# Mutations in a minibinder designed against an ester cyclase

The target is an ester cyclase from Spirochaetes bacterium DG_61. Its modelled binding site is a surface formed mainly by helices and the loops that follow them, where a 73-residue minibinder rests its strands and a loop. Every structure and binding effect described here is predicted by computation, not measured.

Target sequence: MSGKENDLEFNKNLVRRFLMEAVRAGNMHLFDELCGPDYVWHGEAGPTEKNEVRGLENFKEAVADFLNAMPDLRVVEIQDMIAEGDKVAVRFYERGTHTGAPLAGVPPSGNTVTWTCIGIYRIANGKLVEEWFNEDSLAIWRQIGKIKE

Starting binder sequence: GIEELRPGRLKIRVDENTVLTFNPFPEDPRISVLIKKNGKTDALRAPREAIEKYLAEISAEYLAAFKEFVALL

Modelled complex:
Amino acid sequence: MSGKENDLEFNKNLVRRFLMEAVRAGNMHLFDELCGPDYVWHGEAGPTEKNEVRGLENFKEAVADFLNAMPDLRVVEIQDMIAEGDKVAVRFYERGTHTGAPLAGVPPSGNTVTWTCIGIYRIANGKLVEEWFNEDSLAIWRQIGKIKE
Amino acid sequence: GIEELRPGRLKIRVDENTVLTFNPFPEDPRISVLIKKNGKTDALRAPREAIEKYLAEISAEYLAAFKEFVALL
């Protein structure tokens, strides 16, 4: 295996740990090991809008706000993982039960929600440093009752 | 003070800068604790007994609330 192929496998494993181990209640401290302090998250936005969280501590707070709504949030399945250069692209499922704080203005519905996600992760100096994230928000809103069929 | 207490959730504001939120986590007897303190956020899982000792040192009311939260699990 060349050093370049080992780097790609290292990058894949870093993202796997981020998703399967750190993005859940009770393991948030793992972000300090996996991510750089200036981590940047980019979410869904219209063509002329920004939706980003800058800095690892701010990212932790954003994750905590979601965990506050769905305290059992977790990634349940990685479906595809593709690495090239300094990036890893992942398609995966998340699941959580809406038992906590209101989510998108909806009081806790009690519903278990599963939805698809795609993320692109940039790695630098052995750490996750940037993420571009999309998820099936319509599926979430329908399953918690924000939007009717 | 106690800001929420219901099945599967207890939220306590310990002081103006510290909030603790307790939830169960699937297949783990420890309790998930979401900590906001002085603008920083963390999350950990702690044994029930450790949480009881900590809360007892702060307030008999908080300890009683935690015991009710556990009874509702």
């Amino acid at each position: 295996m060349s050093g370049k192929e080992n780097d790609l496998e290292f990058n894949k494993n870093l993202v796997r740990r981020f998703l399967m181990e750190a993005v859940r209640a009770g393991n948030m401290h793992l972000f300090d090991e996996l991510c750089g302090p200036d981590y940047v998250w980019h979410g869904e936005a219209g063509p002329t809008e920004k939706n980003e969280v800058r800095g690892l501590e701010n990212f932790k707070e954003a994750v905590a706000d979601f965990l506050n709504a769905m305290p059992d949030l977790r990634v349940v399945e990685i479906q595809d993982m593709i690495a090239e250069g300094d990036k890893v692209a992942v398609r995966f499922y998340e699941r959580g039960t809406h038992t906590g704080a209101p989510l998108a203005g909806v009081p806790p519905s009690g519903n278990t929600v599963t939805w698809t996600c795609i993320g692109i992760y940039r790695i630098a100096n052995g750490k996750l440093v940037e993420e571009w994230f999309n998820e099936d928000s319509l599926a979430i809103w329908r399953q918690i009752g924000k939007i009717k069929e | 003070g106690i800001e929420e207490l219901r099945p599967g959730r207890l939220k306590i504001r310990v002081d103006e800068n510290t909030v603790l939120t307790f939830n169960p986590f699937p297949e783990d007897p420890r309790i998930s604790v979401l900590i906001k303190k002085n603008g920083k956020t963390d999350a950990l899982r702690a044994p029930r007994e450790a949480i009881e000792k900590y809360l007892a040192e702060i307030s008999a009311e908080y300890l009683a609330a935690f015991k009710e939260f556990v009874a509702l699990l």

In the starting complex, binder Phe25 lies against target Arg24, Ala25 and Asp72, binder Leu34 against target Ala64 and Asn68, and binder Ala43 against target Met28. Binder Arg45 hydrogen-bonds to the backbone of target Ala25, close to the like charge of target Arg24. All mutations are in the binder, and each design is made from the running best, initially this starting sequence.

## Isoleucine in place of Phe25, glutamate in place of Ala50 and lysine in place of Ala56

Our calculations indicate that these mutations together strongly favor complex formation, and the design becomes the running best. In the binder loop, Ile25 keeps the contact with target Asp72 but gives up those that phenylalanine makes with target Arg24 and Ala25. Binder Pro26 now reaches target Thr97 and Thr99, and binder Ser32 meets target Pro71, although binder Arg6 and Arg9 lose hydrogen bonds to the target backbone.

The smaller side chain may let the loop settle more closely. Binder positions 50 and 56 lie in a helix and make no stable target contact before or after, but their contribution cannot be separated from that of Ile25.

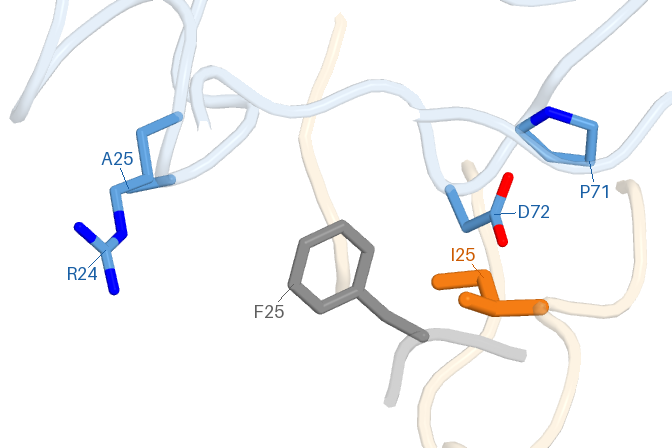
Isoleucine (orange, new) in place of binder Phe25 (gray, old), with target Arg24, Ala25, Pro71 and Asp72 in blue. Only one of the repeated predictions is pictured each time, with dashes for its possible hydrogen bonds; a bond that most other predictions lack is treated as absent in the text.

## Asparagine in place of Arg9, valine in place of Leu34 and asparagine in place of Arg45

Compared with the running best, these strand mutations are predicted to reduce affinity. In the running best, binder Arg45 hydrogen-bonds to the backbone of target Arg24, Pro71 and Leu73 and lies against target Asp72, whereas asparagine only rests on target Ala25. Binder Val34 loses leucine's contact with target Leu67, and binder Asn9 loses arginine's hydrogen bond to target Asn68. New contacts, including a hydrogen bond from binder Asn23 to target Asn68, apparently do not compensate for the shortened side chains.

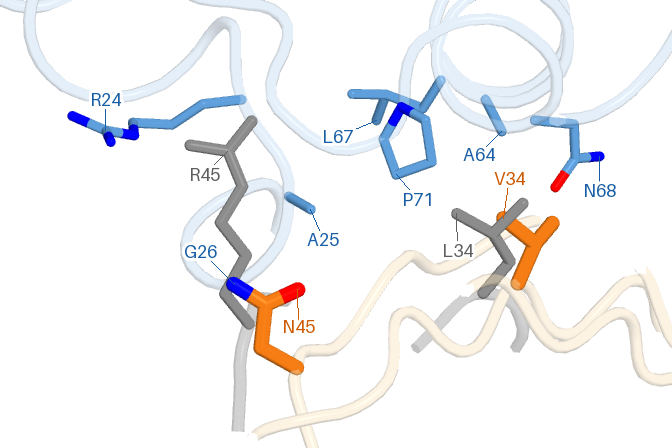
Asparagine in place of Arg45 and valine in place of Leu34, with target Arg24, Ala25, Leu67 and Pro71.

## Isoleucine in place of Pro24, phenylalanine in place of Asp42 and asparagine in place of Arg45

This combination appears to impair predicted binding severely. The binder shifts on the target: Phe42 meets target Lys50, where aspartate bonds to the backbone of target His29, and Asn45 bonds to target Asn58, away from arginine's backbone partners. Binder Ile24 loses proline's marginal contact with target Pro71. The shift suggests a loss of polar anchoring, though no mutation is isolated.

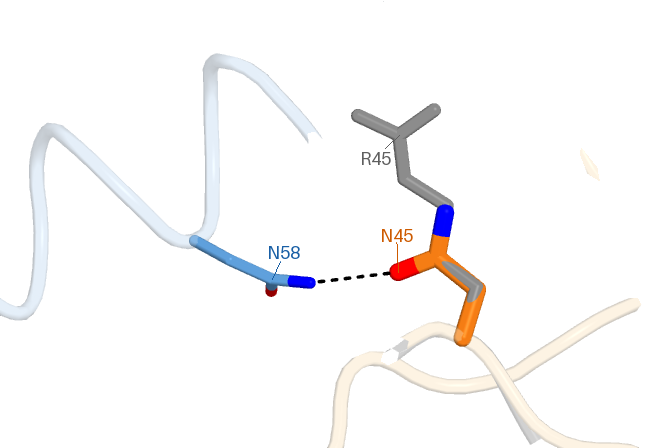
Asparagine in place of Arg45 beside target Asn58, with the earlier binder superposed on the new pose.

## Phenylalanine in place of Leu44

Our calculations indicate that phenylalanine at this strand position strongly disfavors complex formation. Either side chain only grazes target Gly26, so local contacts do not explain the result. Elsewhere, binder Arg6 gains a bond to the backbone of target Gly100, while binder Arg9, Pro26 and Ser32 lose interactions with target Asn68, Thr99 and Pro71, respectively.

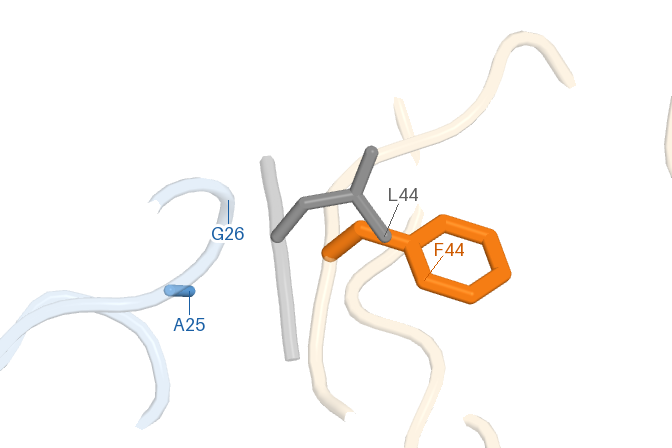
Phenylalanine in place of Leu44, with target Ala25 and Gly26.

## Glutamine in place of Asp42, serine in place of Leu44 and phenylalanine in place of Arg45

Relative to the running best, these mutations in a single strand are predicted to reduce affinity greatly. No reliable binding arrangement emerges, so the new contacts are unknown. Phenylalanine cannot supply arginine's side-chain hydrogen bonds, and glutamine may disturb the fit against target His29, but the individual effects are unresolved.

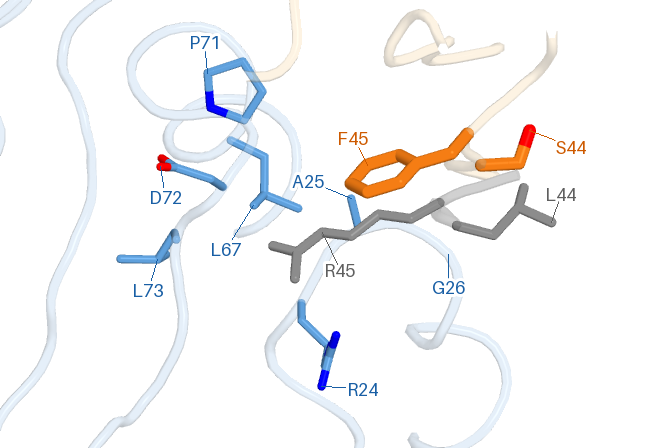
Phenylalanine in place of Arg45 and serine in place of Leu44, with target Arg24, Gly26, Pro71 and Leu73.

## Methionine in place of Pro26, alanine in place of Leu34 and glutamate in place of Asp42

Together, these mutations appear to weaken modelled binding sharply, and the binder cannot be placed with confidence. In the running best, Pro26 fits against target Asp72, Thr97 and Thr99, Leu34 covers target Ala64, Leu67 and Asn68, and Asp42 engages target His29. A more flexible loop, a smaller nonpolar surface and a longer acidic side chain could each contribute.

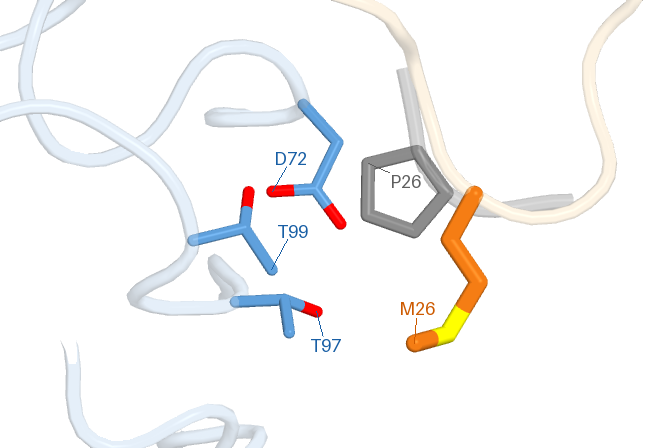
Methionine in place of Pro26, superposed on the earlier pose, with target Asp72, Thr97 and Thr99.

## Proline in place of Leu44

The calculations indicate that proline here strongly disfavors association, leaving no dependable model of the complex. Although binder Leu44 only brushes target Gly26, it lies between residues that bond to the target backbone. Proline lacks an amide hydrogen and restricts backbone geometry, so it may distort the strand that presents them.

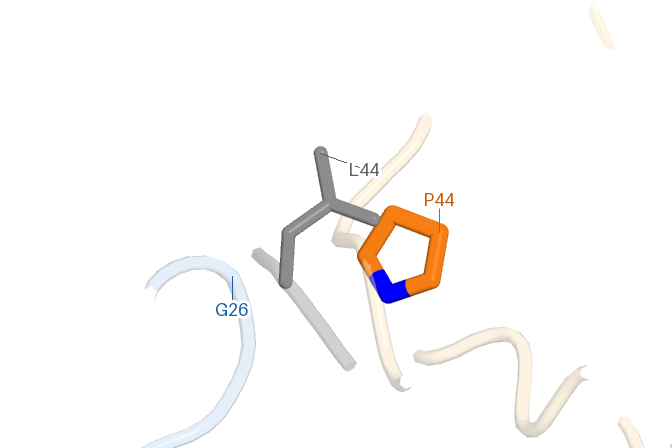
Proline in place of Leu44, with target Gly26.

## Alanine in place of Leu34

Compared with the running best, this mutation alone is predicted to cause a large loss of affinity. Leucine extends from its strand to target Ala64, Leu67 and Asn68, whereas alanine scarcely reaches the last of these. The hydrogen bond from binder Arg9 to target Asn68 also disappears. A methyl group is probably too small to cover this face of the target helix.

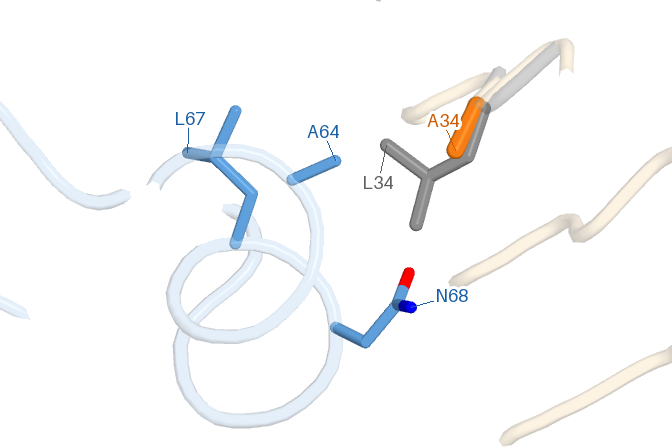
Alanine in place of Leu34, with target Ala64, Leu67 and Asn68.

## Lysine in place of Arg45

Lysine at this position appears to impair predicted binding severely. It rests on target Ala25 and makes none of arginine's bonds to the backbone of target Arg24, Pro71 and Leu73. Binder Ser32 also parts from target Pro71. Because the positive charge is retained, the result points to a need for arginine's flat guanidinium group, which can donate hydrogen bonds across a wider span than lysine's amine.

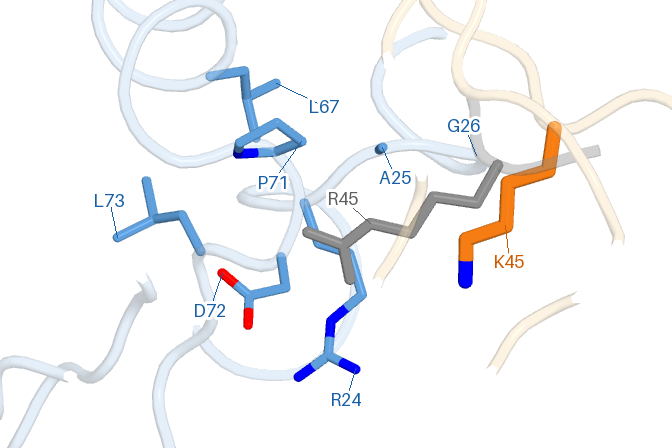
Lysine in place of Arg45, with target Arg24, Ala25, Pro71 and Leu73.

## Asparagine in place of Ile25, phenylalanine in place of Asp42 and lysine in place of Arg45

Our calculations indicate that this set strongly disfavors complex formation, and the binder's position is uncertain. The original residues contact target Asp72, His29 and the backbone around Pro71. Lysine, already costly alone, may be sufficient explanation, so little can be inferred about the other mutations.

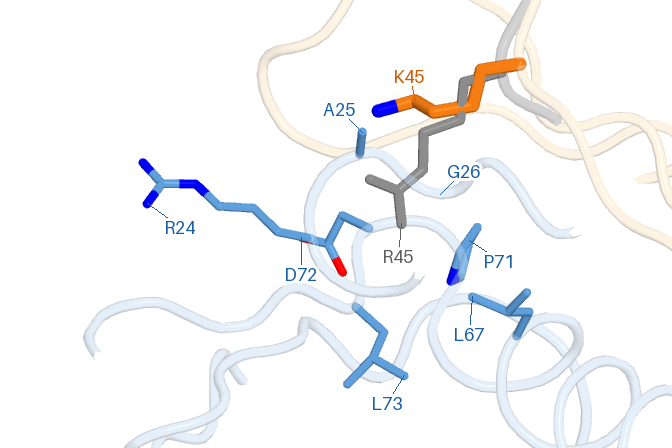
Lysine in place of Arg45, superposed on the earlier pose, with target Arg24, Pro71, Asp72 and Leu73.

## Threonine in place of Arg45

Threonine is predicted to leave affinity far below that of the running best, and it yields no trustworthy complex. Although threonine generally suits strands, it is presumably too short to bridge target Arg24 and the target loop bearing Pro71 and Leu73, as arginine does.

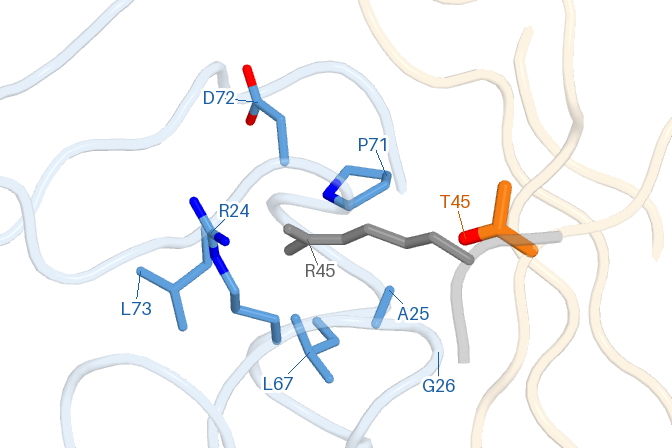
Threonine in place of Arg45, with target Arg24, Pro71 and Leu73.

## Glycine in place of Pro26, glutamate in place of Ser32 and methionine in place of Asp42

These mutations appear to impair computed binding greatly, and the interface is left undefined. Glycine removes the ring that rests on target Asp72, Thr97 and Thr99. Glutamate introduces bulk and charge where serine meets target Pro71, and methionine removes the carboxylate beside target His29. Any of these changes could be responsible.

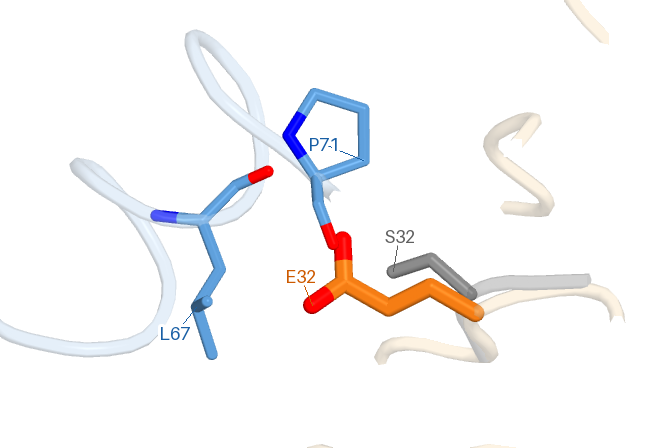
Glutamate in place of Ser32, superposed on the earlier pose, with target Leu67 and Pro71.

## Glutamine in place of Ala43

The calculations indicate that glutamine at this strand position strongly disfavors complex formation. Alanine lies against target Met28 and shares a main-chain hydrogen bond with it. Glutamine moves that bond to target Gly26 and contacts target Ala25 and Leu67. Binder Lys40 gains a salt bridge to target Glu57, but binder Thr41, Asp42 and Arg45 lose interactions with target Glu57, His29 and Arg24, respectively. The strand seems to be drawn out of alignment.

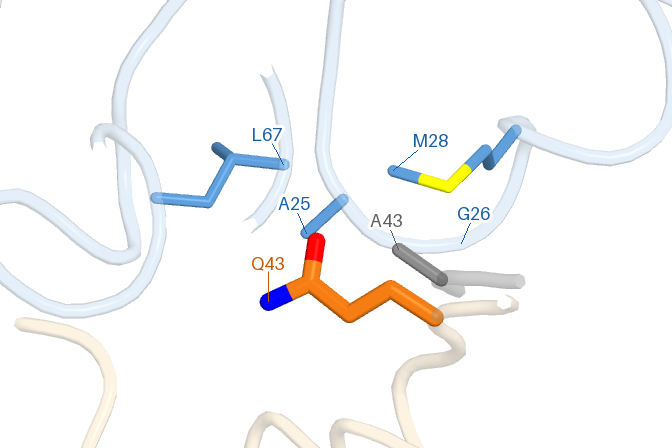
Glutamine in place of Ala43, with target Ala25, Gly26, Met28 and Leu67.

## Tyrosine in place of Asn23

Compared with the running best, tyrosine here is expected to reduce affinity sharply. Binder Asn23 sits in a strand against target Pro71, where a large aromatic ring may not fit. The variant gives no reliable bound structure with which to check this.

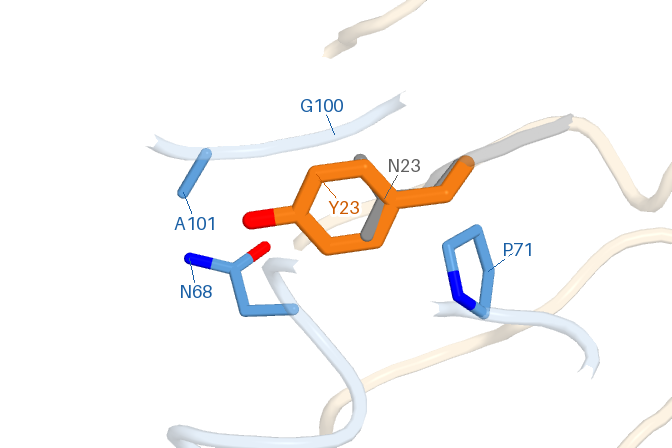
Tyrosine in place of Asn23, superposed on the earlier pose, with target Asn68, Pro71, Gly100 and Ala101.

## Serine in place of Asn23

Serine at the same position appears to impair predicted binding severely, again without a well-defined complex. Excess bulk therefore cannot explain both results. Asparagine may offer the particular length and polar group that suit the surface around target Pro71.

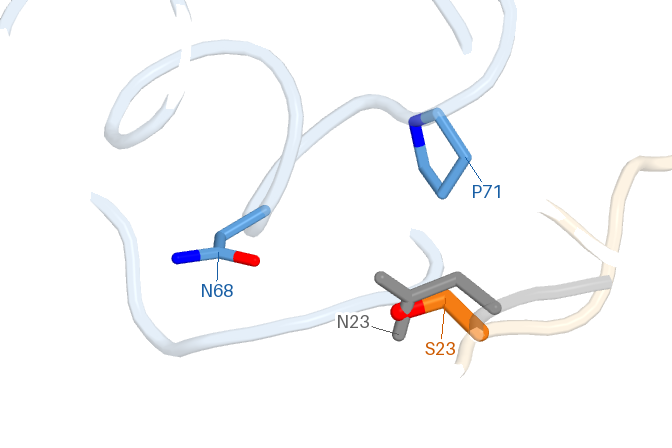
Serine in place of Asn23, with target Asn68 and Pro71.

## Leucine in place of Ala43

Our calculations indicate that leucine strongly disfavors complex formation, and its contacts cannot be assigned. Alanine's partner, target Met28, is nonpolar, yet added hydrophobic surface is evidently not enough. Leucine's branched shape may interfere with the close pairing of the backbones.

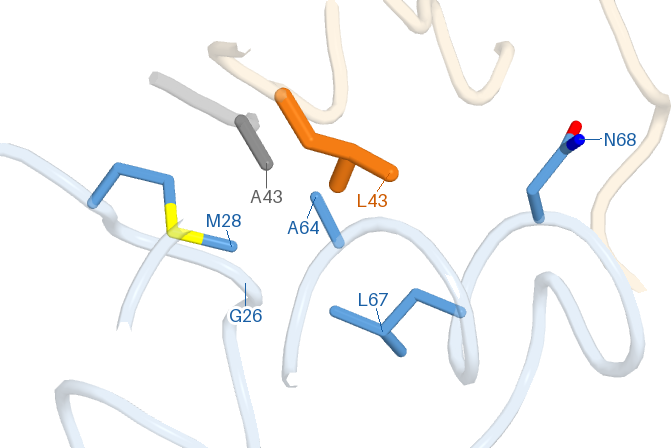
Leucine in place of Ala43, with target Gly26, Met28, Ala64 and Leu67.

## Histidine in place of Ala43

Compared with the running best, histidine is predicted to enhance affinity, and this design becomes the new running best. It preserves alanine's packing and main-chain hydrogen bond with target Met28, adds a hydrogen bond to the backbone of target Gly26, and lies against target Gly26 and Leu67. Binder Asn23 gains a hydrogen bond to target Asn68, while binder Leu34 loses contact with target Leu67. Unlike glutamine or leucine, the flat, polar ring seems able to fill this space without displacing the strand.

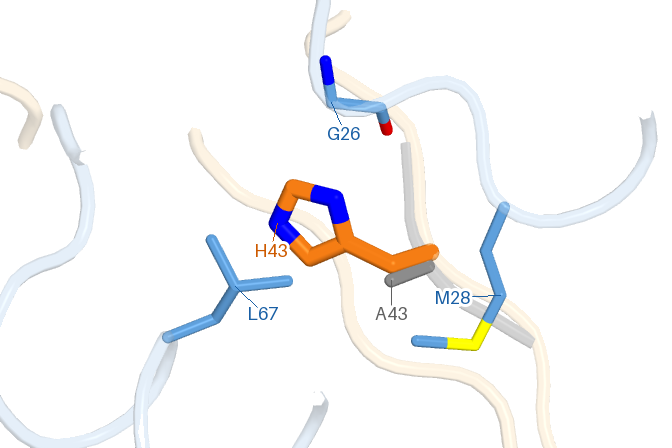
Histidine in place of Ala43, with target Gly26, Met28 and Leu67.

## Tyrosine in place of Asn23, serine in place of Asp42 and proline in place of Arg45

This combination appears to weaken modelled binding greatly, and no credible placement of the binder results. Each replaced side chain forms hydrogen bonds in the running best: Asn23 to target Asn68, and Asp42 and Arg45 to the target backbone. Their loss is a plausible cause, and proline may also distort the strand.

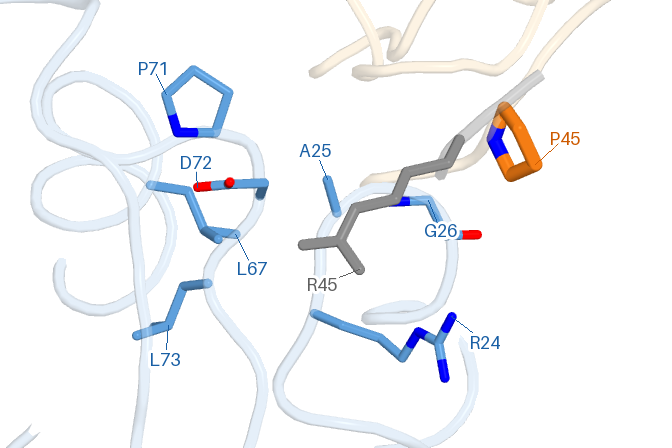
Proline in place of Arg45, with target Arg24, Pro71, Asp72 and Leu73.

## Valine in place of Arg45

Our calculations indicate that valine strongly disfavors complex formation, leaving the bound geometry uncertain. Its short, nonpolar side chain cannot replace arginine's bonds to the backbone of target Arg24, Pro71 and Leu73. As with the other mutations here, losing that bridge is the likely explanation.

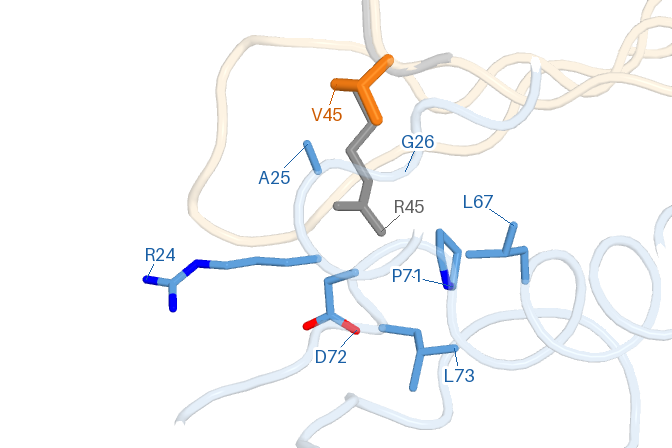
Valine in place of Arg45, superposed on the earlier pose, with target Arg24, Pro71 and Leu73.

## The design carrying Ile25, His43, Glu50 and Lys56

The best design overall has isoleucine in place of Phe25, histidine in place of Ala43, glutamate in place of Ala50 and lysine in place of Ala56. It is predicted to bind far better than the starting design, and its interface is modelled with confidence.

Final binder sequence: GIEELRPGRLKIRVDENTVLTFNPIPEDPRISVLIKKNGKTDHLRAPREEIEKYLKEISAEYLAAFKEFVALL

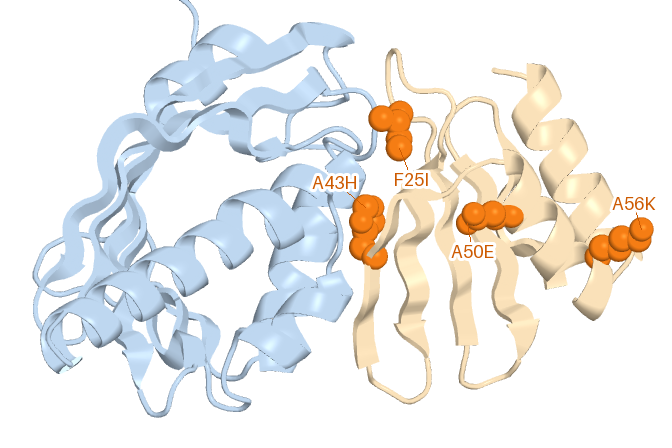
The whole final complex, with the target in pale blue, the binder in pale orange and side chains that differ from the start as orange spheres.

## What the predictions favor at this site

The predictions favor a binder strand that hydrogen-bonds to the target's exposed backbone. Binder Arg45 is the clearest case: it links target Arg24, Pro71 and Leu73, and every design replacing it fares worse, even with lysine. At binder position 43, histidine is preferred to alanine, apparently because it engages target Gly26 and Leu67 while keeping the backbone paired with target Met28. Binder Lys40, Thr41 and Asp42 extend this edge to target Glu57, Lys60 and His29, although Asp42 is varied only in combinations and the other two not at all.

Around that strand, the favored binder has a sizeable aliphatic residue, Leu34, against the target helix and an amide, Asn23, beside target Asn68 and Pro71. Compact binder residues Ile25, Pro26 and Ser32 cover target Pro71, Asp72, Thr97 and Thr99, though their separate contributions remain untested.

The predictions argue against shortening binder Arg45 or Leu34, placing tyrosine or serine at position 23, or placing glutamine or leucine at position 43. They also disfavor phenylalanine or proline at binder position 44, where leucine makes little target contact but may hold its neighbors in position.